Ranking minibinder variants against a polyketide cyclase

The target is a polyketide cyclase from Pseudomonadota, possibly one domain of it: MEHVRHISVFIARASDDVYEFAADPRNLPLWAAGLARSEVRQQGGAWIADAPFGQVTIRFAARNALGVLDHEVELASGLTVHNPMRVMPYGEGSEFVFSLFRQPGMTDEQFEADALAVEADLQRLKSLLGTATG

The starting design is a 64-residue minibinder with three helices: MSERKKELLEKARKLSIEVGGVSAWVLFLMFVNNVEAEPDEEVEKAFEILKKIAKEMKEERKRQ

A model of the two together, with the target as the first chain:
Amino acid sequence: MEHVRHISVFIARASDDVYEFAADPRNLPLWAAGLARSEVRQQGGAWIADAPFGQVTIRFAARNALGVLDHEVELASGLTVHNPMRVMPYGEGSEFVFSLFRQPGMTDEQFEADALAVEADLQRLKSLLGTATG
Amino acid sequence: MSERKKELLEKARKLSIEVGGVSAWVLFLMFVNNVEAEPDEEVEKAFEILKKIAKEMKEERKRQ
Repeated sequence: MEHVRHISVFIARASDDVYEFAADPRNLPLWAAGLARSEVRQQGGAWIADAPFGQVTIRFAARNALGVLDHEVELASGLTVHNPMRVMPYGEGSEFVFSLFRQPGMTDEQFEADALAVEADLQRLKSLLGTATG
Repeated sequence: MSERKKELLEKARKLSIEVGGVSAWVLFLMFVNNVEAEPDEEVEKAFEILKKIAKEMKEERKRQ
């Protein structure tokens, strides 16, 4: 039974640059498709989305020098989903990792659909940042 | 749970898979967590909102 999948991409860009881009809430809609929709709004260092039966709040880890880009999704019920995300130097570039944890009640189909969406988001991030090396 | 609610739950599950991603799963979870306690009319309204959001997410992914 798969309980976690670490999804990663190599980005041909210095890890400090990747961190600064990915940590900036203004850049998230450019590569994180779930945040690009019109009902999502930025409020300080957090994102607020209206949803059926209440609001969803998305909060990122405080700015740090460790490449930590973890974020938590909080539902109106108070339930939270933690999404570990890291950027690490590798050679002259970076490894960018999202750890997708299977949540209680998630089917295999839902887990696979989430993993594919995360892969697509990371490929968009790579594409956006990779053009700077061209 | 009513037959209508069961139908809407199954449709919501299929939408979460169609769209994919943490956001889609979160929306599905919020629907599931509330459907039993809410009147059928409110569940219908919530499902229409879910469909609208799912459509917007799918359209946005096509642009990217």

The site includes a hydrophobic stretch of the target's strands (Ala51, Val56, Val73, Leu75, Leu79, Val81 and Phe98), loops carrying Ala33 to Arg37 and Pro52 and Phe53, and a more polar helix presenting Glu109, Gln110 and Asp114. Everything said here about structures and binding comes from computed predictions, with nothing measured. Each step alters the incumbent, meaning the best design so far, and is compared with it.

Step 1 combines N33E and I49L. Binder Asn33, in helix 2, has no consistent partner on the target, while Ile49, in helix 3, rests against target Pro52. The pair is favored by the calculation and becomes the incumbent. Binder Glu33 now hydrogen bonds to target Ser77, Leu49 keeps the proline contact, and binder Leu27 picks up target Leu35. The longer glutamate plausibly reaches a hydroxyl that asparagine could not, but neither substitution is tested alone, so the credit stays shared.

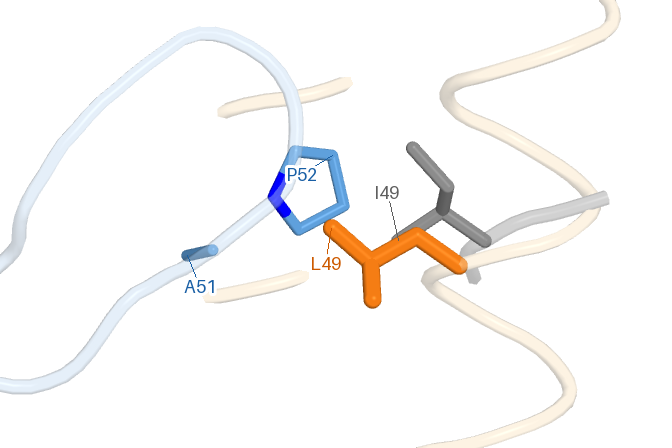
I49L is shown with the old side chain in gray, the new one in orange, and target Ala51 and Pro52 in blue. The close-ups each come from a single predicted structure, whose polar contacts are dashed; the discussion ignores those that don't recur across predictions.

Step 2 pairs G20A with V26A. Binder Gly20, in the loop after helix 1, grazes target Ala113, Asp114 and Ala117, and binder Val26, in helix 2, sits on target Val73 and Leu75. The variant ranks lower and is set aside. The new Ala20 lies against target Ala113, but binder Ala26 hardly reaches the valine's former partners. Removing carbon from a hydrophobic contact is a likely cost, although the loop substitution may contribute.

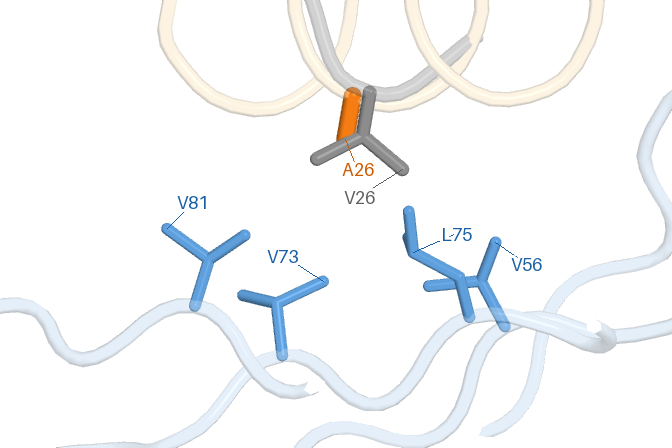
V26A is shown with target Val56, Val73, Leu75 and Val81.

Step 3 changes two loop positions, G21Y and E38L. The backbone of binder Gly21 hydrogen bonds to target Asp114, and binder Glu38 leans on target Phe53. The combination is predicted to be strongly deleterious and is dropped. The binder cannot be placed reliably, so there are no new contacts to interpret. A tyrosine may not fit where the backbone comes so close to the target, but this step cannot separate the two substitutions.

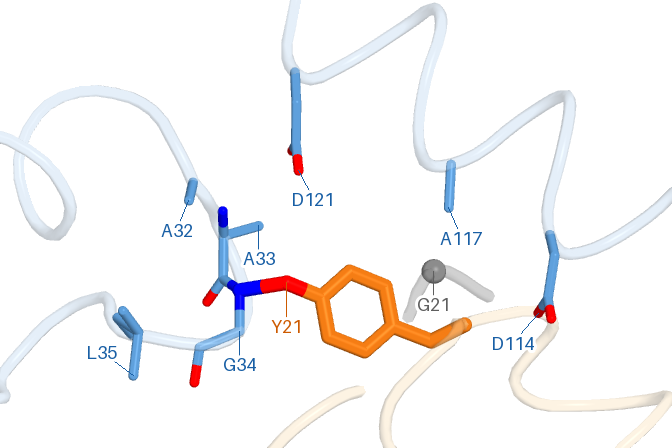
G21Y is shown with target residues including Gly34, Leu35, Asp114 and Ala117.

Step 4 makes I53V and M57K in helix 3, where binder Ile53 only brushes target Pro52 and binder Met57 covers target Gly34. The modelled interaction gets much weaker, and the incumbent stays. The valine now meets target Leu35, the lysine lies along target Ala33 and Gly34, and binder Leu29 loses target Leu79. A charge with no acidic partner could be costly, as could the smaller valine, and either or both may be responsible.

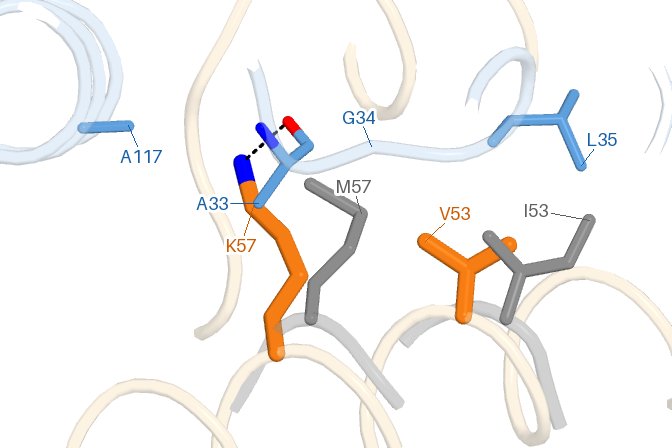
M57K and I53V are shown with target Ala33, Gly34, Leu35 and Ala117, with the old binder overlaid on the new pose.

Step 5 is L27M, at a helix 2 leucine that touches target Leu35. It is disfavored by the calculation and is not kept. The methionine contacts target Pro52 instead, and binder Leu29 again loses target Leu79. Both side chains are hydrophobic, so the difference probably lies in shape, with branched leucine fitting better than a longer, more flexible chain.

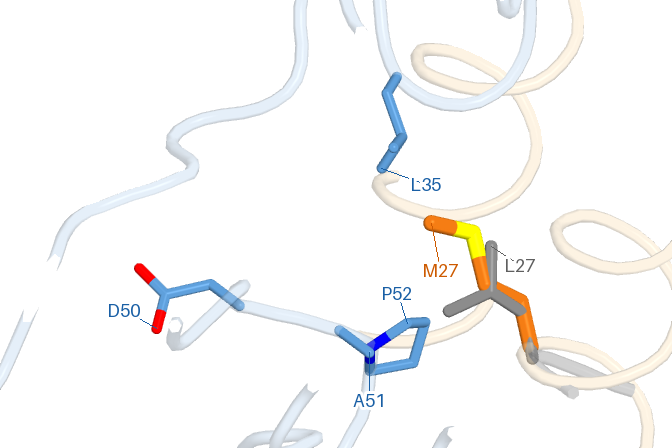
L27M is shown with target Leu35, Asp50, Ala51 and Pro52.

Step 6 tries G21Y alone, replacing the loop glycine whose backbone bonds to target Asp114. This ranks far lower than the incumbent, again with no trustworthy placement of the binder. The tyrosine is therefore enough to produce a loss like that in step 3, whatever E38L does. Glycine allows close approach and backbone angles that other residues resist, and either property could matter here.

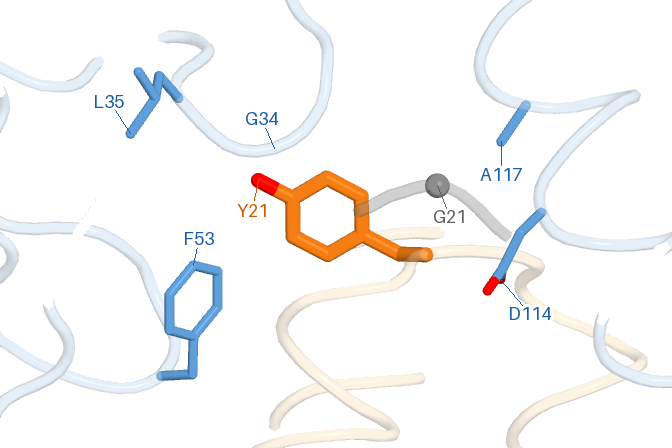
G21Y is shown with target Gly34, Leu35, Phe53, Asp114 and Ala117.

Step 7 is S16H in helix 1, where the serine only just reaches target Gln110. The modelled interaction gets much stronger, and His16 joins the incumbent. The histidine lies against target Gln110 and hydrogen bonds to both it and Asp114. Binder Arg13 also gains target Gln110 as binder Trp25 lets go of it, and binder Met30 gains target Phe53. The imidazole seems to span a gap that serine left open, offering both a flat surface and hydrogen bonding nitrogens to the polar helix.

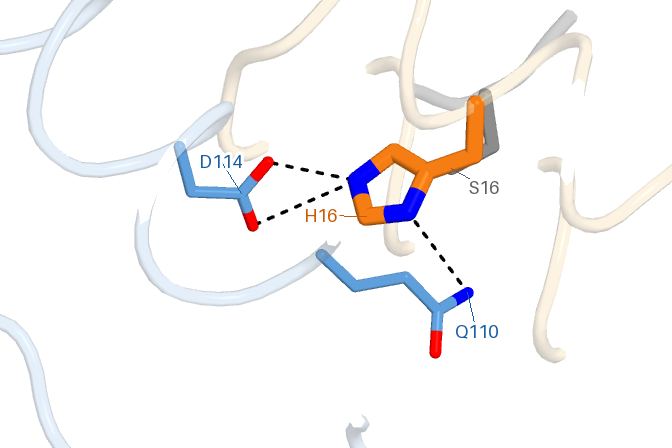
S16H is shown with target Gln110 and Asp114.

Step 8 makes M57T, at the helix 3 methionine over target Gly34. It is predicted to be neutral, so methionine stays. The threonine touches target Ala33, binder Glu60 bonds to the backbone of target Gly34, and binder Met30 loses target Phe53. A long hydrophobic chain is apparently optional here, suggesting that the loss in step 4 involves lysine specifically, I53V, or the two together.

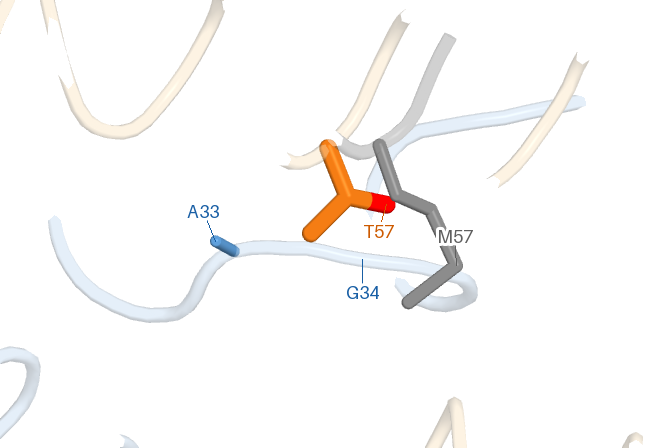
M57T is shown with target Ala33 and Gly34.

Step 9 is M30F. This helix 2 methionine spreads across target Ala51, Pro52, Phe53, Val56 and Leu75. The variant ranks about level with the incumbent and is not adopted. The new ring keeps only target Phe53, and binder Val26 and Leu29 shed strand contacts, while binder Leu27 gains target Phe53 and binder Met57 gains target Leu35. Packing gained on the loops may offset what is lost on the strands.

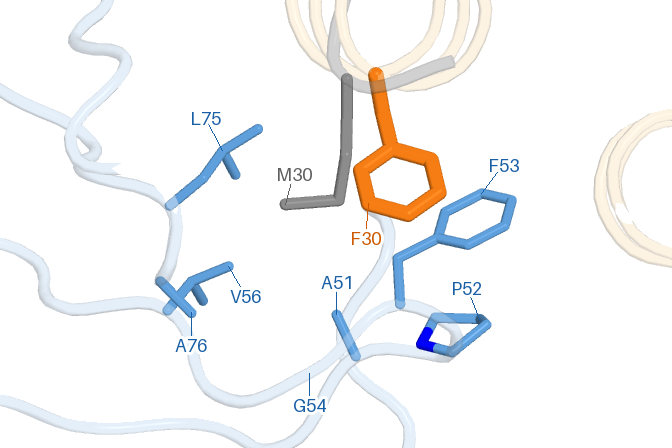
M30F is shown with target residues including Ala51, Phe53, Val56 and Leu75.

Step 10 tries H16R, at the histidine that hydrogen bonds to target Gln110 and Asp114. The substitution is computed to be strongly unfavorable, and histidine remains. Arginine still touches target Gln110 and forms a salt bridge with Asp114, but the hydrogen bond to the glutamine is gone. Binder Arg13 loses its packing on that glutamine, and binder Val26 loses target Val56 and Val73. The position probably rewards histidine's size and bonding geometry more than a complementary charge.

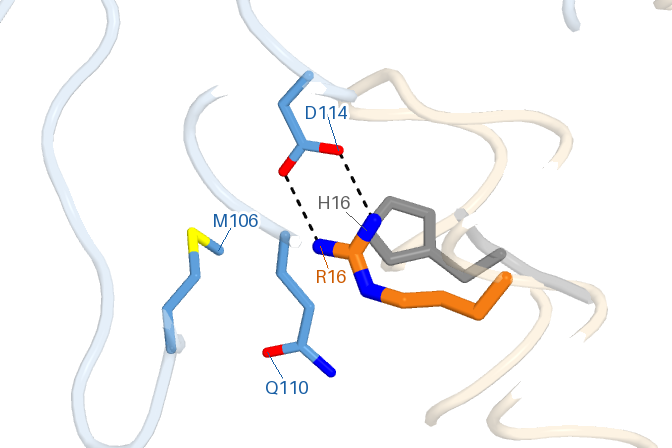
H16R is shown with target Met106, Gln110 and Asp114.

Step 11 is E38V, at the loop glutamate beside target Phe53. The calculation is essentially indifferent, leaving the incumbent in place. Valine makes no lasting contact with the target, and packing elsewhere reshuffles, with binder Leu27 trading target Leu35 for Pro52. The glutamate's contact appears to contribute little.

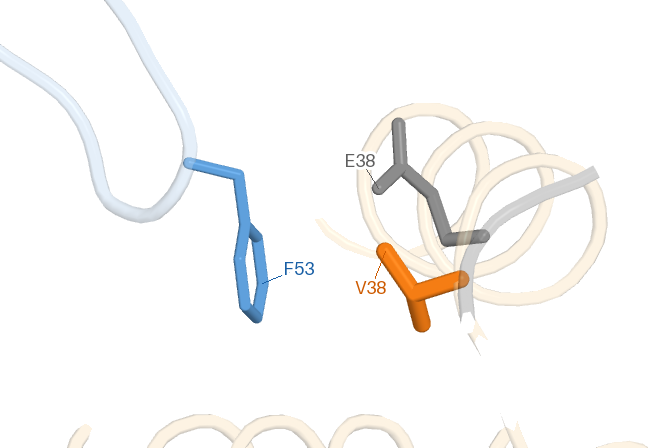
E38V is shown with target Phe53.

Step 12 makes N34I in helix 2, where the asparagine also lies against target Phe53. This is predicted to be beneficial, and Ile34 is carried forward. Isoleucine keeps the same partner, and its hydrocarbon surface likely suits an aromatic ring better than a polar amide does. Neighboring shifts may help too: binder Ser23 bonds to the backbone of target Ala33, binder Val26 gains target Leu35, and binder Leu27 gains target Phe53. Some contacts with target Val56 and Leu75 are lost in exchange.

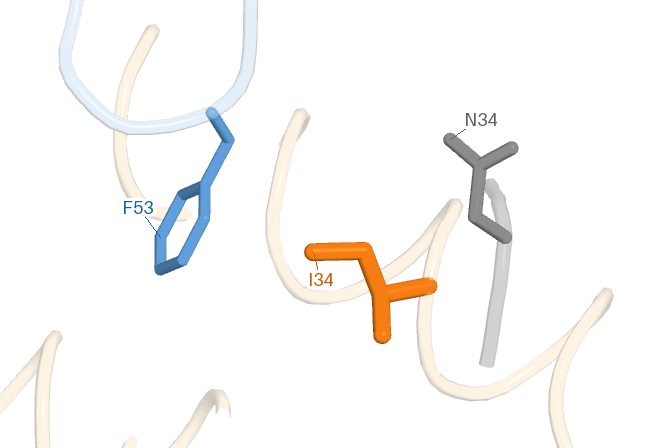
N34I is shown with target Phe53.

Step 13 is R13S. This helix 1 arginine runs along target Thr107 and Gln110 and hydrogen bonds to the latter. The variant is heavily disfavored by the calculation and is discarded. Serine scarcely touches the glutamine, and binder Val26 and Leu27 both come away from target Leu35. The short side chain presumably cannot supply the reach and surface of arginine, and the effect seems to carry into helix 2.

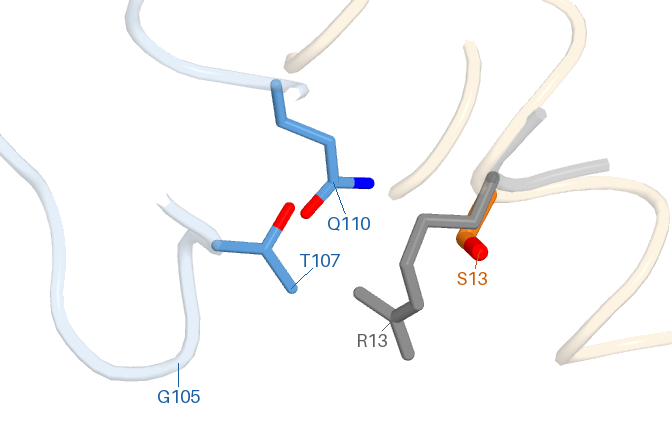
R13S is shown with target Gly105, Thr107 and Gln110.

Step 14 tries F28Y, at a helix 2 phenylalanine in marginal contact with target Gln110. The modelled interaction is about unchanged, so phenylalanine stays. Tyrosine makes the same glancing contact, and binder Arg61 picks up target Ala33. The added hydroxyl appears to find no partner on the target and to obstruct nothing.

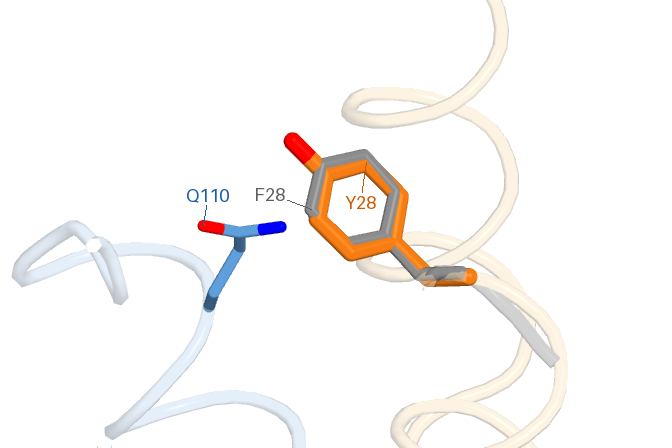
F28Y is shown with target Gln110.

Step 15 is G20M, at the loop glycine that skims target Ala113, Asp114 and Ala117. It ranks far lower, and glycine is retained. No dependable bound arrangement emerges, so contacts cannot explain the result. Crowding or a strained loop is a reasonable guess, and either would fit step 2, where the variant with the smaller alanine is still placed on the target but also ranks lower.

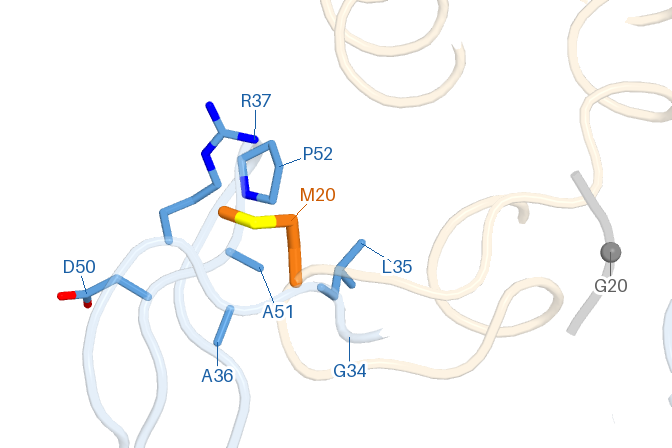
G20M is overlaid on the earlier design's pose, with target residues including Gly34, Leu35, Arg37 and Pro52.

Step 16 combines L29I and Q64M. Binder Leu29, in helix 2, touches target Leu79, and the binder's terminal Gln64 touches target Arg124. Together they are predicted to be neutral, and neither is kept. Both partners are preserved, the methionine adds target Trp31 and Ala33, and binder Arg61 also meets that alanine. Extra contacts at a potentially mobile chain end may be worth little, though the two substitutions could also cancel.

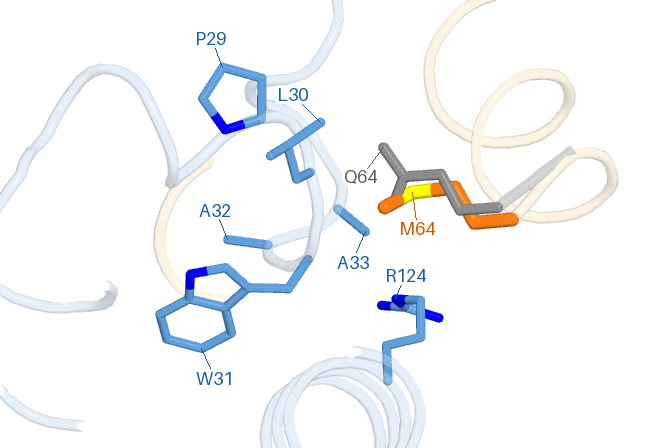
Q64M is shown with target residues including Trp31, Ala33 and Arg124.

Step 17 pairs R13Q with R61V. Binder Arg13 contacts target Thr107 and bonds to Gln110, while binder Arg61, in helix 3, forms a salt bridge with target Asp121. The result is computed to be highly unfavorable, and the incumbent holds. Glutamine keeps the packing but not the hydrogen bond, and valine has no stable contact. The binder shifts, and its His16 loses the bonds to target Gln110 and Asp114. Step 13 makes the loss of Arg13 a plausible cause, but the missing salt bridge may matter as well.

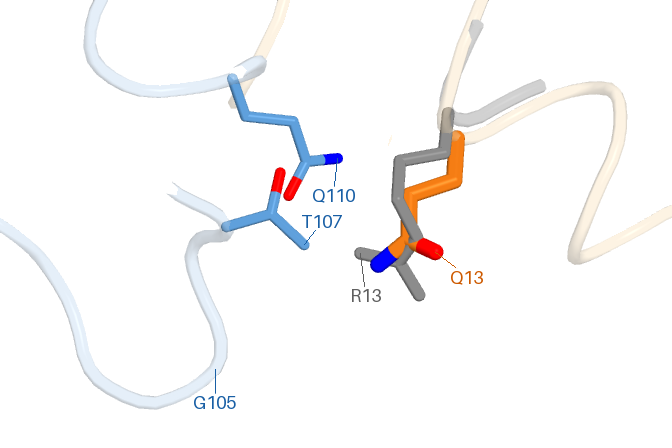
R13Q is shown with target Gly105, Thr107 and Gln110.

Step 18 makes L49V and L50Y, at neighboring helix 3 leucines that both rest on target Phe53. The variant ranks about the same, and the leucines stay. Both replacements keep that contact, which suggests that this side of the ring accepts several shapes, although opposing effects cannot be excluded.

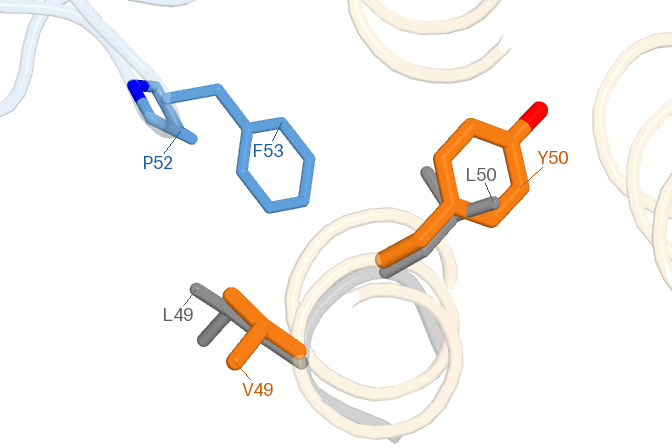
L49V and L50Y are shown with target Pro52 and Phe53.

The best design overall is the incumbent from step 12, carrying S16H, N33E, N34I and I49L. It ranks far higher than the start, and its interface is predicted with confidence. Its sequence is: MSERKKELLEKARKLHIEVGGVSAWVLFLMFVEIVEAEPDEEVEKAFELLKKIAKEMKEERKRQ

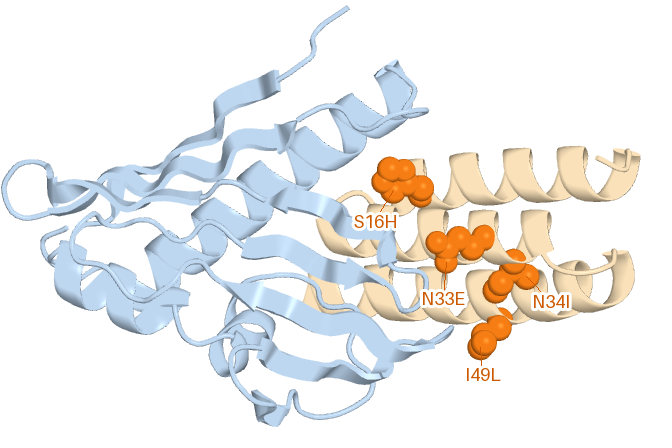
The whole final complex is shown with the target in pale blue, the binder in pale orange, and the side chains that differ from the start as orange spheres.

Against the target's polar helix, the predictions favor side chains with the reach and geometry to hydrogen bond: histidine at binder position 16, bridging target Gln110 and Asp114, and arginine at position 13, lying along target Thr107 and Gln110. They favor glycine at binder positions 20 and 21, where the loop passes close to that helix. On binder helix 2, the hydrophobic face of Val22, Trp25, Val26, Leu27, Leu29 and Met30 covers the target's strands and loops, though the first two are never varied. Target Phe53 is best served by nonpolar neighbors, notably isoleucine at binder position 34, with positions 46, 49 and 50 alongside. Binder Glu33, reaching target Ser77, is favored together with Leu49.

The predictions argue against bulky residues in the binder's glycine pair, serine at 13, arginine at 16 and methionine at 27. Shrinking binder Val26 or Ile53, placing lysine at 57 and removing Arg61 also deserve caution, although each is seen only alongside another substitution. Binder positions 28, 30, 38 and 57 each tolerate a replacement without gain, so the calculations put the priority on the polar contacts of helix 1, a compact loop and well-fitted hydrophobic packing from helix 2.